A surface that mixes exposed aromatic rings, acidic side chains and the edge of a strand poses three chemical problems at once: covering greasy groups, accommodating charge and finding partners for backbone hydrogen bonds. Here that surface belongs to an Agenet domain-containing protein from flowering plants, and the binder is a nanobody.

Target sequence: MVFRRGDQVEVSSKEDGFAGSYFPATVVSELTKEEYIVQYMTLLKEDKSGPLREIVAPDEIRPVPPEIPATGFNLRDRVDAFANDGWWVGKITGKIGAKYFVRFQSTGDEGAYSLSDLRVHQEYVNGKWVPS

Starting nanobody: QVQLVESGGGLVRPGGSLRLSCAASGSISSIFSMGWYRQAPGKQRELVARIGRDFTPSYADSVKGRFTISRDNAKNAVYLQMNSLKPEDTAVYYCNALTLSGYKASYWGQGTQVTVSS

Modelled complex:
């Protein structure tokens, strides 16, 4: 996949504890066909003066997943929850009222999320989106 | 940068208790999650307990009901109360912190030994 200036993308991290997390960003430029400069939509510079920019490798960048409408989720469904400025993969562990409990794969943390903070989890494999 | 310092490890008999502490220093305002992992000789490091900014804890199945994680944001510290200790809990326990300020990062302490033996 080749990205161009202005493309909406999601950026992952190889750091321990960030597996399965994706942070929304916009492509600023291609440095090589292997590297990109991105500007995050949510993450800020350390001094908080503006959006964070980062050089990312080809295996750390993907397109934004297609929207899949969902009116609800069931126990053990794989979801992404929007938390801590990004999307984090987890599984539904329960529901109380309008809140879904999600246990995150990467960290083992659990939290409660409204439907609007959740999306159907998808994997990007060989240039194609697949449900998982 | 973030530095993590563990304390509270030691030798205890089966059925005993220990309380581990982990204090964070440095660029600590960006920490959004802290937790405890453990590694026994010849085994992979495994998650024990983790707690986010909202203080919702999570636990490995093997420690549920026996261990309690808590967080003190004023001190930037996390604690692991370990009760009803078993020989299987013997491991080096590591503190971990996740940050998002300026870059995505994961930080580890040096570890503290917990030994459960008669």
């Amino acid at each position: 996949m080749v990205f161009r200036r202005g493309d909406q993308v999601e950026v992952s991290s190889k750091e321990d504890g960030f597996a399965g997390s994706y942070f929304p960003a916009t492509v600023v430029s291609e440095l090589t066909k292997e590297e990109y400069i991105v500007q995050y939509m949510t993450l800020l510079k350390e001094d908080k003066s503006g959006p964070l920019r980062e050089i990312v490798a080809p295996d750390e960048i993907r397109p934004v997943p297609p929207e899949i409408p969902a009116t609800g989720f069931n126990l053990r469904d794989r979801v992404d929850a929007f938390a801590n400025d990004g999307w984090w993969v987890g599984k539904i562990t329960g529901k109380i009222g309008a809140k879904y409990f999600v246990r995150f794969q990467s960290t083992g943390d659990e939290g409660a999320y409204s439907l609007s903070d959740l999306r159907v989890h998808q994997e990007y494999v060989n240039g194609k989106w697949v449900p998982s | 940068q973030v530095q993590l310092v563990e304390s509270g490890g030691g030798l205890v008999r089966p059925g005993g208790s220990l309380r581990l502490s982990c204090a964070a220093s440095g660029s600590i305002s960006s920490i959004f999650s802290m937790g405890w992992y453990r590694q026994a000789p010849g085994k992979q490091r495994e998650l024990v307990a983790r707690i986010g900014r909202d203080f919702t804890p999570s636990y490995a199945d093997s420690v549920k009901g026996r261990f309690t994680i808590s967080r003190d944001n004023a001190k930037n510290a996390v604690y692991l109360q370990m009760n009803s200790l078993k020989p299987e809990d013997t491991a080096v326990y590591y503190c971990n912190a996740l940050t998002l300020s300026g870059y995505k990062a994961s930080y580890w302490g040096q570890g503290t030994q917990v030994t459960v033996s008669s």

All structures and outcomes here are computed, and none is measured. Numbering runs sequentially along each chain, not by an antibody scheme. Every substitution is in the binder and is made on the current lead, the best design so far.

## Trial 1: Position 98

Leu98, in the binder's CDR3 loop, rests on target Gly17. Does Leu98 to Ala outperform the starting design?

It does, by a large predicted margin, and becomes the current lead. Ala98 touches target Gly17 and Phe18, and the pose shifts. Binder Gln1, Ser33 and Tyr37 gain contacts with target Glu46, Thr107 and Asp16, respectively, while binder Phe32 and Leu100 lose some packing. The smaller side chain probably lets the nanobody settle differently.

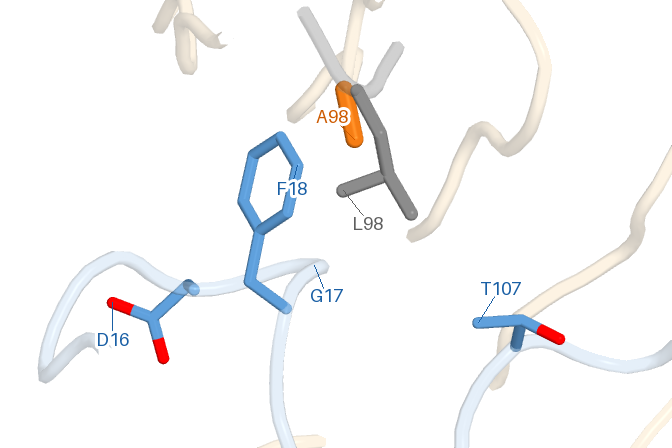
Leu98 to Ala, with the old side chain gray, the new one orange, and target Asp16, Gly17, Phe18 and Thr107 blue. These views use one predicted model apiece and draw its polar contacts as dashes; the text follows the consensus of the predictions, so the two can differ.

## Trial 2: Position 105

Ala105 grazes target Glu15 and Phe18. Is Ala105 to Ser predicted to strengthen or weaken binding?

It is predicted to weaken it, so alanine stays. Serine makes the same faint contacts, which leave the loss unexplained.

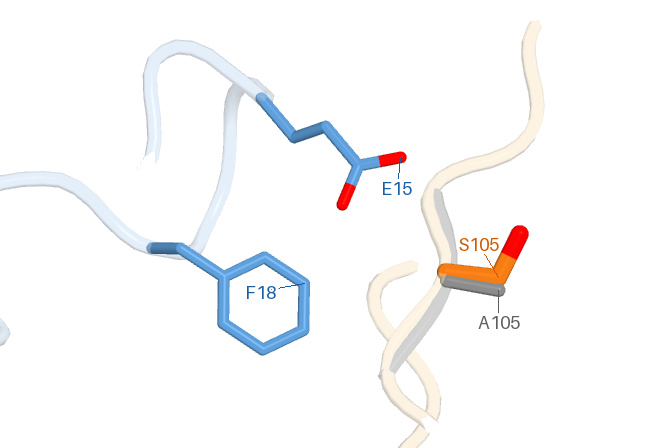
Ala105 to Ser beside target Glu15 and Phe18.

## Trial 3: Positions 54, 58, 98 and 103

Asp54 and Ser58 hydrogen-bond to target Asp109 and Gln105, respectively. Ala98 lies against target Gly17 and Phe18, and Tyr103 against target Lys45 and Glu46. Should combining Asp54 to Tyr, Ser58 to Tyr, Ala98 to Val and Tyr103 to Lys cause concern?

Yes, predicted binding is far worse, and the set is dropped. No reliable pose emerges. Added bulk may crowd the interface, but no single substitution can be blamed.

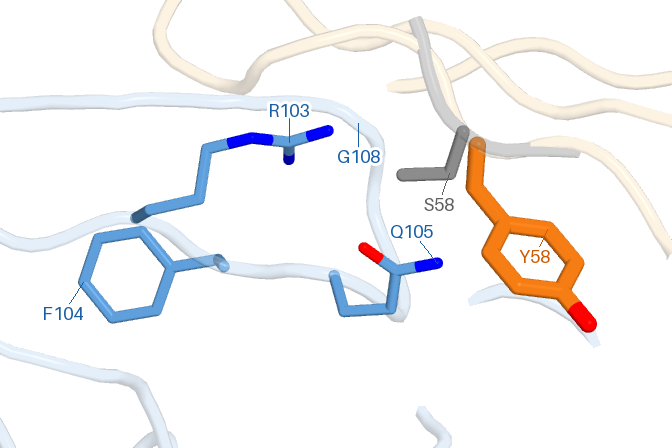
Ser58 to Tyr, laid onto the earlier pose, near target Arg103, Phe104, Gln105 and Gly108.

## Trial 4: Positions 50, 53, 59 and 98

Arg50 leans on target Thr107, Arg53 and Tyr59 brush target Asp109 and Gln105, and Ala98 meets target Gly17 and Phe18. Does a variant with Arg50 to Leu, Arg53 to Gly, Tyr59 to Trp and Ala98 to Ser beat the current lead?

No, it is predicted to fall far short and is discarded. It cannot be placed with confidence, so contacts cannot identify the cause.

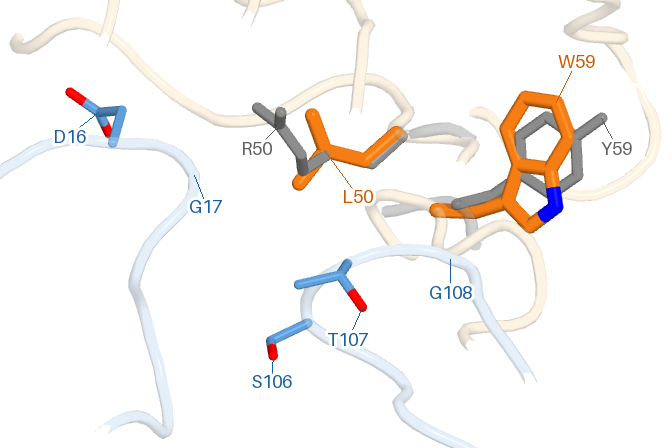
Arg50 to Leu and Tyr59 to Trp, laid onto the earlier pose, with target Asp16, Ser106 and Thr107.

## Trial 5: Position 54

Asp54, in CDR2, hydrogen-bonds through its backbone to target Asp109, with their negative charges close together. Should Asp54 to Glu strengthen or weaken binding?

Predicted binding weakens sharply, so aspartate stays. There is no dependable pose. Glutamate keeps the repelling charge, and its extra length may fit poorly.

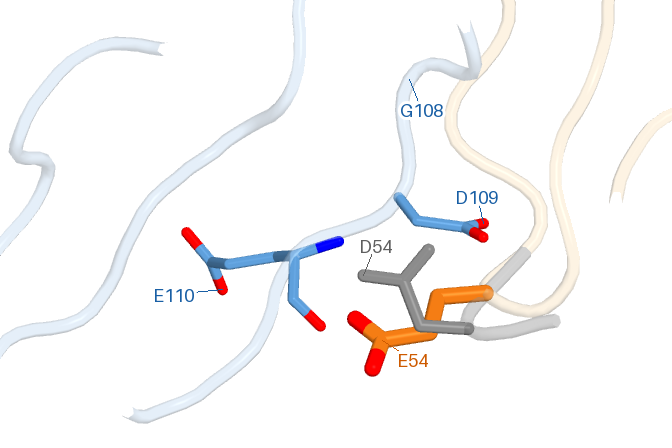
Asp54 to Glu beside target Gly108, Asp109 and Glu110.

## Trial 6: Positions 98 and 105

Ala98 sits against target Gly17 and Phe18, while Ala105 skims target Glu15 and Phe18. Might Ala98 to Leu with Ala105 to Ser damage binding?

Yes, the prediction is much worse, and neither is kept. Both residues retain their neighbors, but the pose shifts and the contacts gained by binder Gln1, Ser33 and Tyr37 vanish. This reversal of trial 1 suggests that the size of residue 98 governs how the nanobody sits.

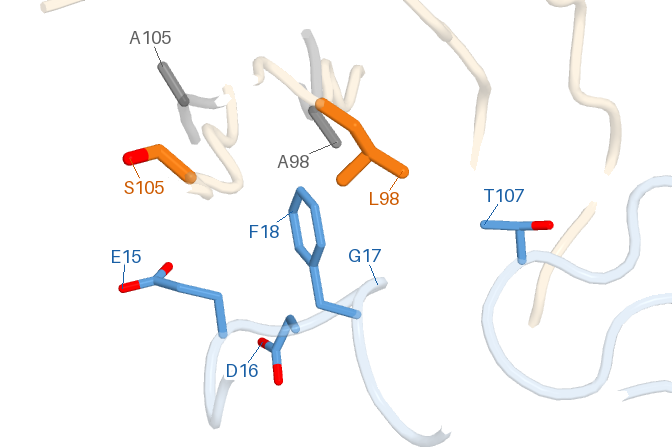
Ala98 to Leu and Ala105 to Ser near target Glu15, Gly17 and Phe18.

## Trial 7: Positions 103 and 104

Tyr103 lies on target Lys45 and Glu46. Lys104 hydrogen-bonds to target Ser13, pairs with Glu15 and touches Phe18, Phe23 and Leu43. Does Tyr103 to Arg with Lys104 to Arg outperform the current lead?

Yes, predicted binding improves, and both are carried forward. Each arginine forms a salt bridge with target Glu54. Binder Arg104 keeps the hydrophobic contacts and hydrogen-bonds to target Tyr40 and the backbone of Val11 and Ser12. Its broad guanidinium group probably suits this cluster of acceptors, although this trial cannot divide the credit.

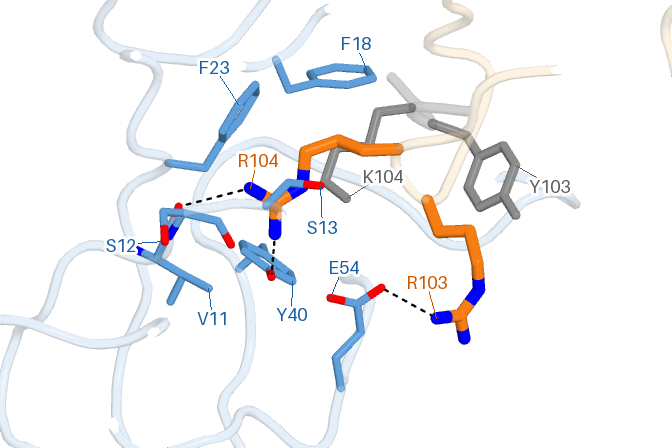
Tyr103 to Arg and Lys104 to Arg with target Val11, Ser12, Phe18, Phe23, Tyr40 and Glu54.

## Trial 8: Positions 33, 96, 101 and 102

Ser33 hydrogen-bonds to the backbone of target Thr107. Asn96 grazes target Asp16, while Ser101 and Gly102 brush the target loop around Glu46. Are Ser33 to Glu, Asn96 to His, Ser101 to Lys and Gly102 to Tyr a risk together?

They are: predicted binding deteriorates greatly, and all are dropped. No trustworthy pose results. Every replacement is larger, so crowding is plausible, though its location is unknown.

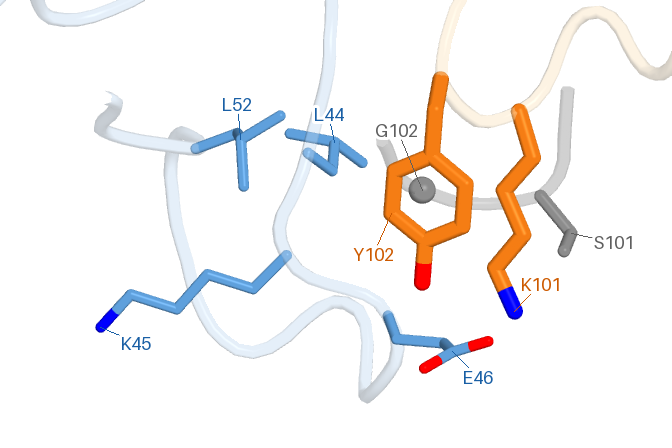
Ser101 to Lys and Gly102 to Tyr, laid onto the earlier pose, near target Leu44, Lys45, Glu46 and Leu52.

## Trial 9: Position 100

Leu100 nestles against target Phe18, Phe23 and Asn84. Is Leu100 to Thr expected to help or hurt?

It is predicted to hurt badly, so leucine stays. Threonine still touches both rings but loses target Asn84, which binder Phe32 picks up. Binder Gly52, Asp54 and Thr56 lose backbone hydrogen bonds to target Gly108 and Asp109, suggesting that a CDR3 change can loosen CDR2.

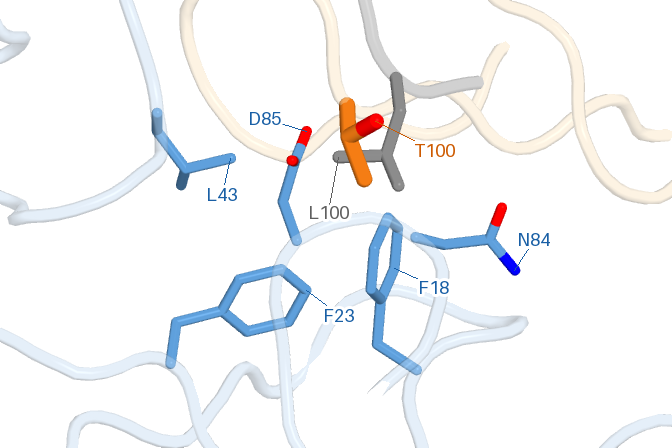
Leu100 to Thr among target Phe18, Phe23, Leu43 and Asn84.

## Trial 10: Positions 56 and 103

Thr56 touches target Arg103, Asp109 and Glu110, sharing a backbone hydrogen bond with Asp109. The binder's own Arg103 pairs with target Glu54. Does Thr56 to Ser with Arg103 to Ile improve on the current lead?

No, it fares far worse in prediction and is set aside. The pose is uncertain. Isoleucine cannot form the salt bridge and serine lacks a methyl group for packing, so either could contribute.

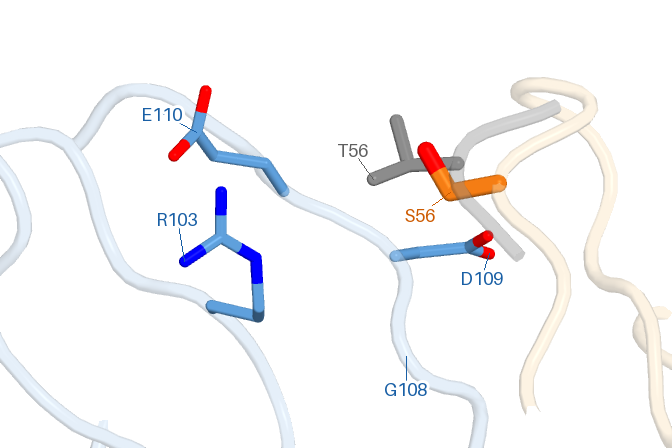
Thr56 to Ser beside target Arg103, Asp109 and Glu110.

## Trial 11: Position 96

Asn96 only just reaches target Asp16. Would Asn96 to Asp strengthen or weaken binding?

It is predicted to weaken it greatly and is not kept. No convincing pose remains. The shape hardly changes, so repulsion from target Asp16 is a likely cause.

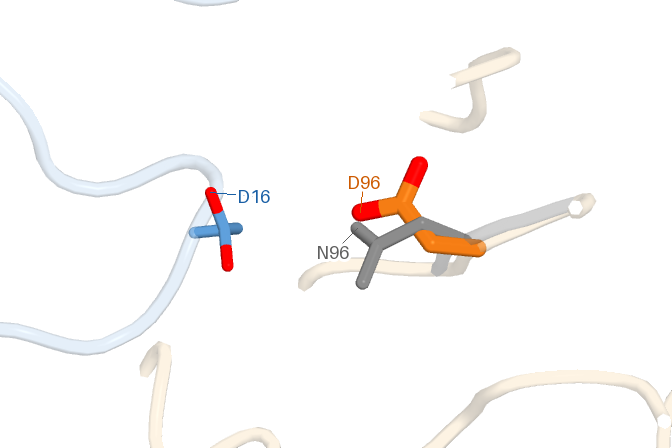
Asn96 to Asp, laid onto the earlier pose, beside target Asp16.

## Trial 12: Position 52

Gly52 hydrogen-bonds, backbone to backbone, with target Thr107 and Gly108. Is Gly52 to Asn a reason to worry?

Yes, computed binding is far poorer, and glycine stays. The variant finds no reliable placement, perhaps because backbones this close leave no room for its side chain.

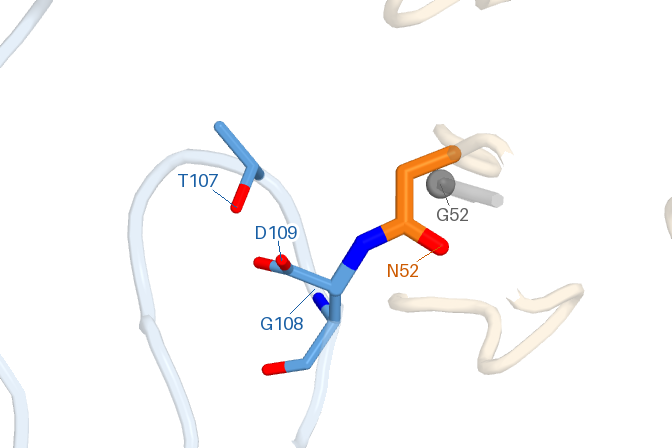
Gly52 to Asn beside target Thr107, Gly108 and Asp109.

## Trial 13: Positions 50 and 100

Arg50 hydrogen-bonds to the backbone of target Ser106 and rests on Thr107, while Leu100 contacts target Phe18, Phe23 and Asn84. Does Arg50 to Lys with Leu100 to Phe outperform the current lead?

No, it is predicted to underperform by a wide margin and is dropped. No credible pose is found. Lysine's shorter reach or phenylalanine's bulk could be responsible.

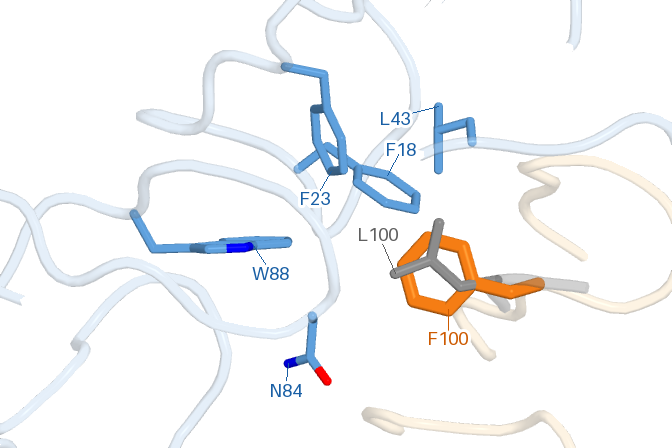
Leu100 to Phe, laid onto the earlier pose, among target Phe18, Phe23, Asn84 and Trp88.

## Trial 14: Position 52 again

Gly52 still pairs with the backbone of target Thr107 and Gly108. Which way does Gly52 to Asp move binding?

Predicted binding falls steeply, so glycine remains. Again the pose is unresolved. Nearby target Asp109 may repel aspartate, but neutral asparagine also fails, so lack of space better explains both results.

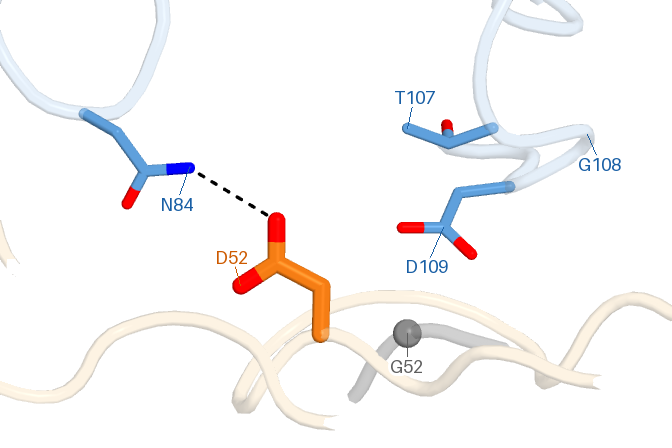
Gly52 to Asp near target Asn84, Thr107, Gly108 and Asp109.

## Trial 15: Positions 54, 99, 100 and 105

Asp54 contacts target Asp109 and Glu110, and Leu100 contacts target Phe18, Phe23 and Asn84. Thr99 grazes target Phe18, and Ala105 grazes target Glu15 and Phe18. Could Asp54 to Asn, Thr99 to Ser, Leu100 to Thr and Ala105 to Ser together spoil binding?

No, they are predicted to enhance it, and this variant becomes the current lead. Asn54 adds a hydrogen bond to target Asp109 and removes the charge conflict. Thr100 trades target Asn84 for Leu43, while both new serines remain marginal. Binder Thr56 and Ser58 gain hydrogen bonds to target Arg103.

The substitutions at 100 and 105 each hurt alone, so relief of repulsion at 54 is an attractive explanation, but no variant isolates it.

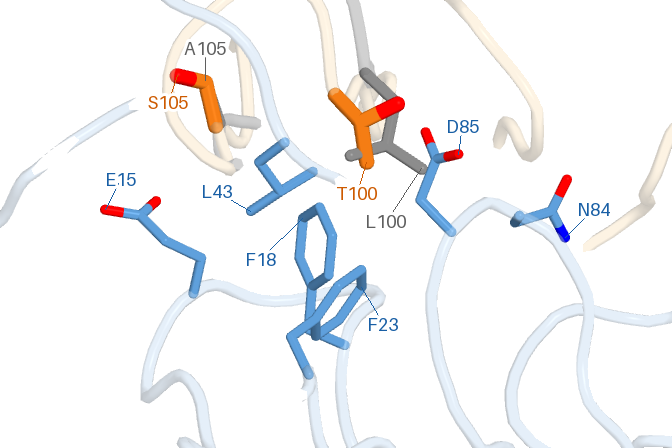
Leu100 to Thr and Ala105 to Ser with target Glu15, Phe18, Phe23, Leu43 and Asn84.

## Trial 16: Positions 58 and 100

Ser58 hydrogen-bonds to target Arg103 and the backbone of Gln105, and Thr100 lies against target Phe18, Phe23 and Leu43. Does Ser58 to Arg with Thr100 to Arg surpass the current lead?

No, the prediction is far worse, and both are rejected. Without a dependable pose, one can only infer that long, positive side chains may suit neither target Arg103 nor the hydrophobic patch.

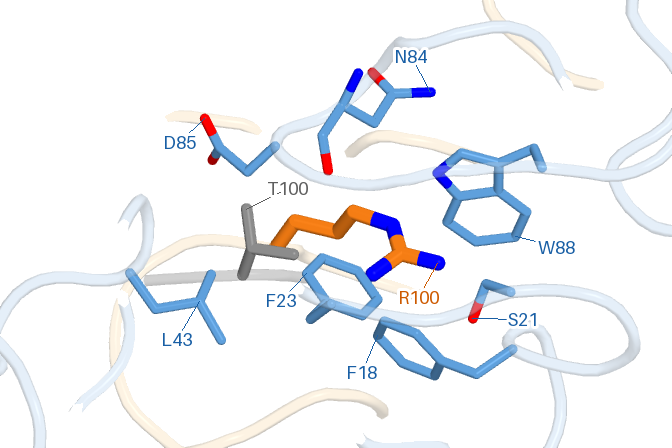
Thr100 to Arg, laid onto the earlier pose, among target Phe18, Phe23, Leu43 and Trp88.

## Trial 17: Positions 56, 100, 102 and 106

Thr56 contacts target Arg103, Asp109 and Glu110, and Thr100 meets target Phe18, Phe23 and Leu43. Gly102 skims the target loop around Glu46, and Ser106 hydrogen-bonds to target Glu15 and Asp16. Do Thr56 to Ser, Thr100 to Leu, Gly102 to Ser and Ser106 to Asn strengthen or weaken binding?

Together they are predicted to weaken it greatly, and none is kept. Ser56 loses target Arg103, Leu100 swaps target Leu43 for Asn84, Ser102 meets target Glu46, and Asn106 loses target Glu15. Binder Arg104 also sheds some contacts, so the damage may be spread across both loops.

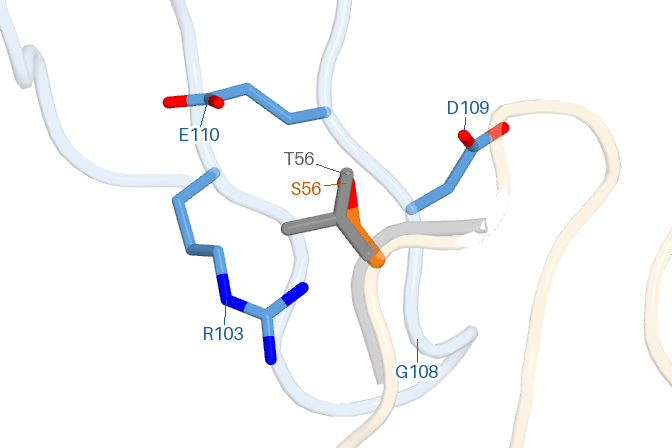
Thr56 to Ser near target Arg103, Gly108, Asp109 and Glu110.

## Trial 18: Position 104

Arg104 lies across the target's hydrophobic patch, pairs with target Glu54, and hydrogen-bonds to target Val11, Ser12 and Tyr40. Should Arg104 to Lys cause concern?

Yes, binding is predicted to worsen greatly, and arginine stays. Lysine keeps the salt bridge and the bond to target Tyr40, but loses those to the backbone of Val11 and Ser12. Binder Ser33 and Gly52 lose hydrogen bonds too. Positive charge alone seems insufficient, with arginine's extra donors probably steadying the whole pose.

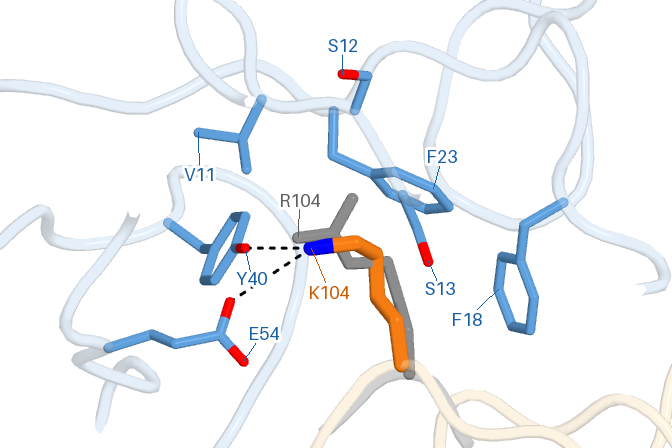
Arg104 to Lys with target Val11, Ser12, Tyr40 and Glu54.

## What this target wants

The best design comes from trial 15 and is predicted to bind far better than the start. It carries Asp54 to Asn, Leu98 to Ala, Thr99 to Ser, Leu100 to Thr, Tyr103 to Arg, Lys104 to Arg and Ala105 to Ser.

Final sequence: QVQLVESGGGLVRPGGSLRLSCAASGSISSIFSMGWYRQAPGKQRELVARIGRNFTPSYADSVKGRFTISRDNAKNAVYLQMNSLKPEDTAVYYCNAASTSGRRSSYWGQGTQVTVSS

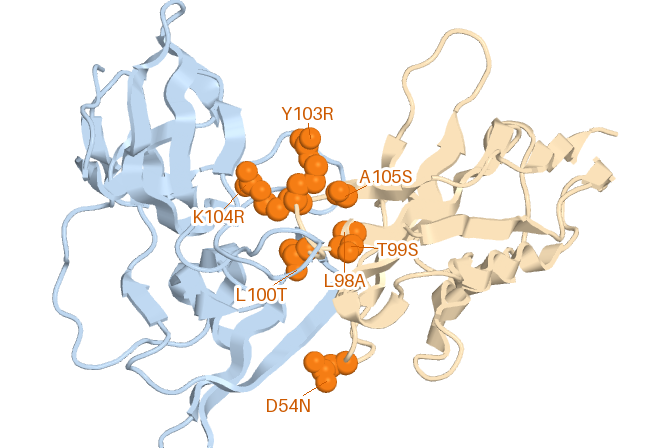
The final complex, with the target pale blue, the binder pale orange and the side chains that differ from the start as orange spheres.

In CDR3, the predictions most clearly favor a small alanine at 98, against target Gly17 and Phe18, and arginine at 104, where it can cover aromatic rings, bond to backbone and pair with target Glu54. Binder Arg103 adds a salt bridge, though its separate value is untested. Binder position 100 suits a medium, uncharged side chain, with leucine or threonine preferred according to the accompanying substitutions.

In CDR2, they favor close backbone pairing with target Thr107 through Asp109, with glycine at binder position 52. Neutral Asn54, Thr56 and Ser58 complete this part of the binder, on evidence from combined substitutions only.

The predictions argue against enlarging binder positions 52 and 98, placing an acid at 96 beside target Asp16, lengthening the acid at 54, or treating lysine as equivalent to arginine at 104.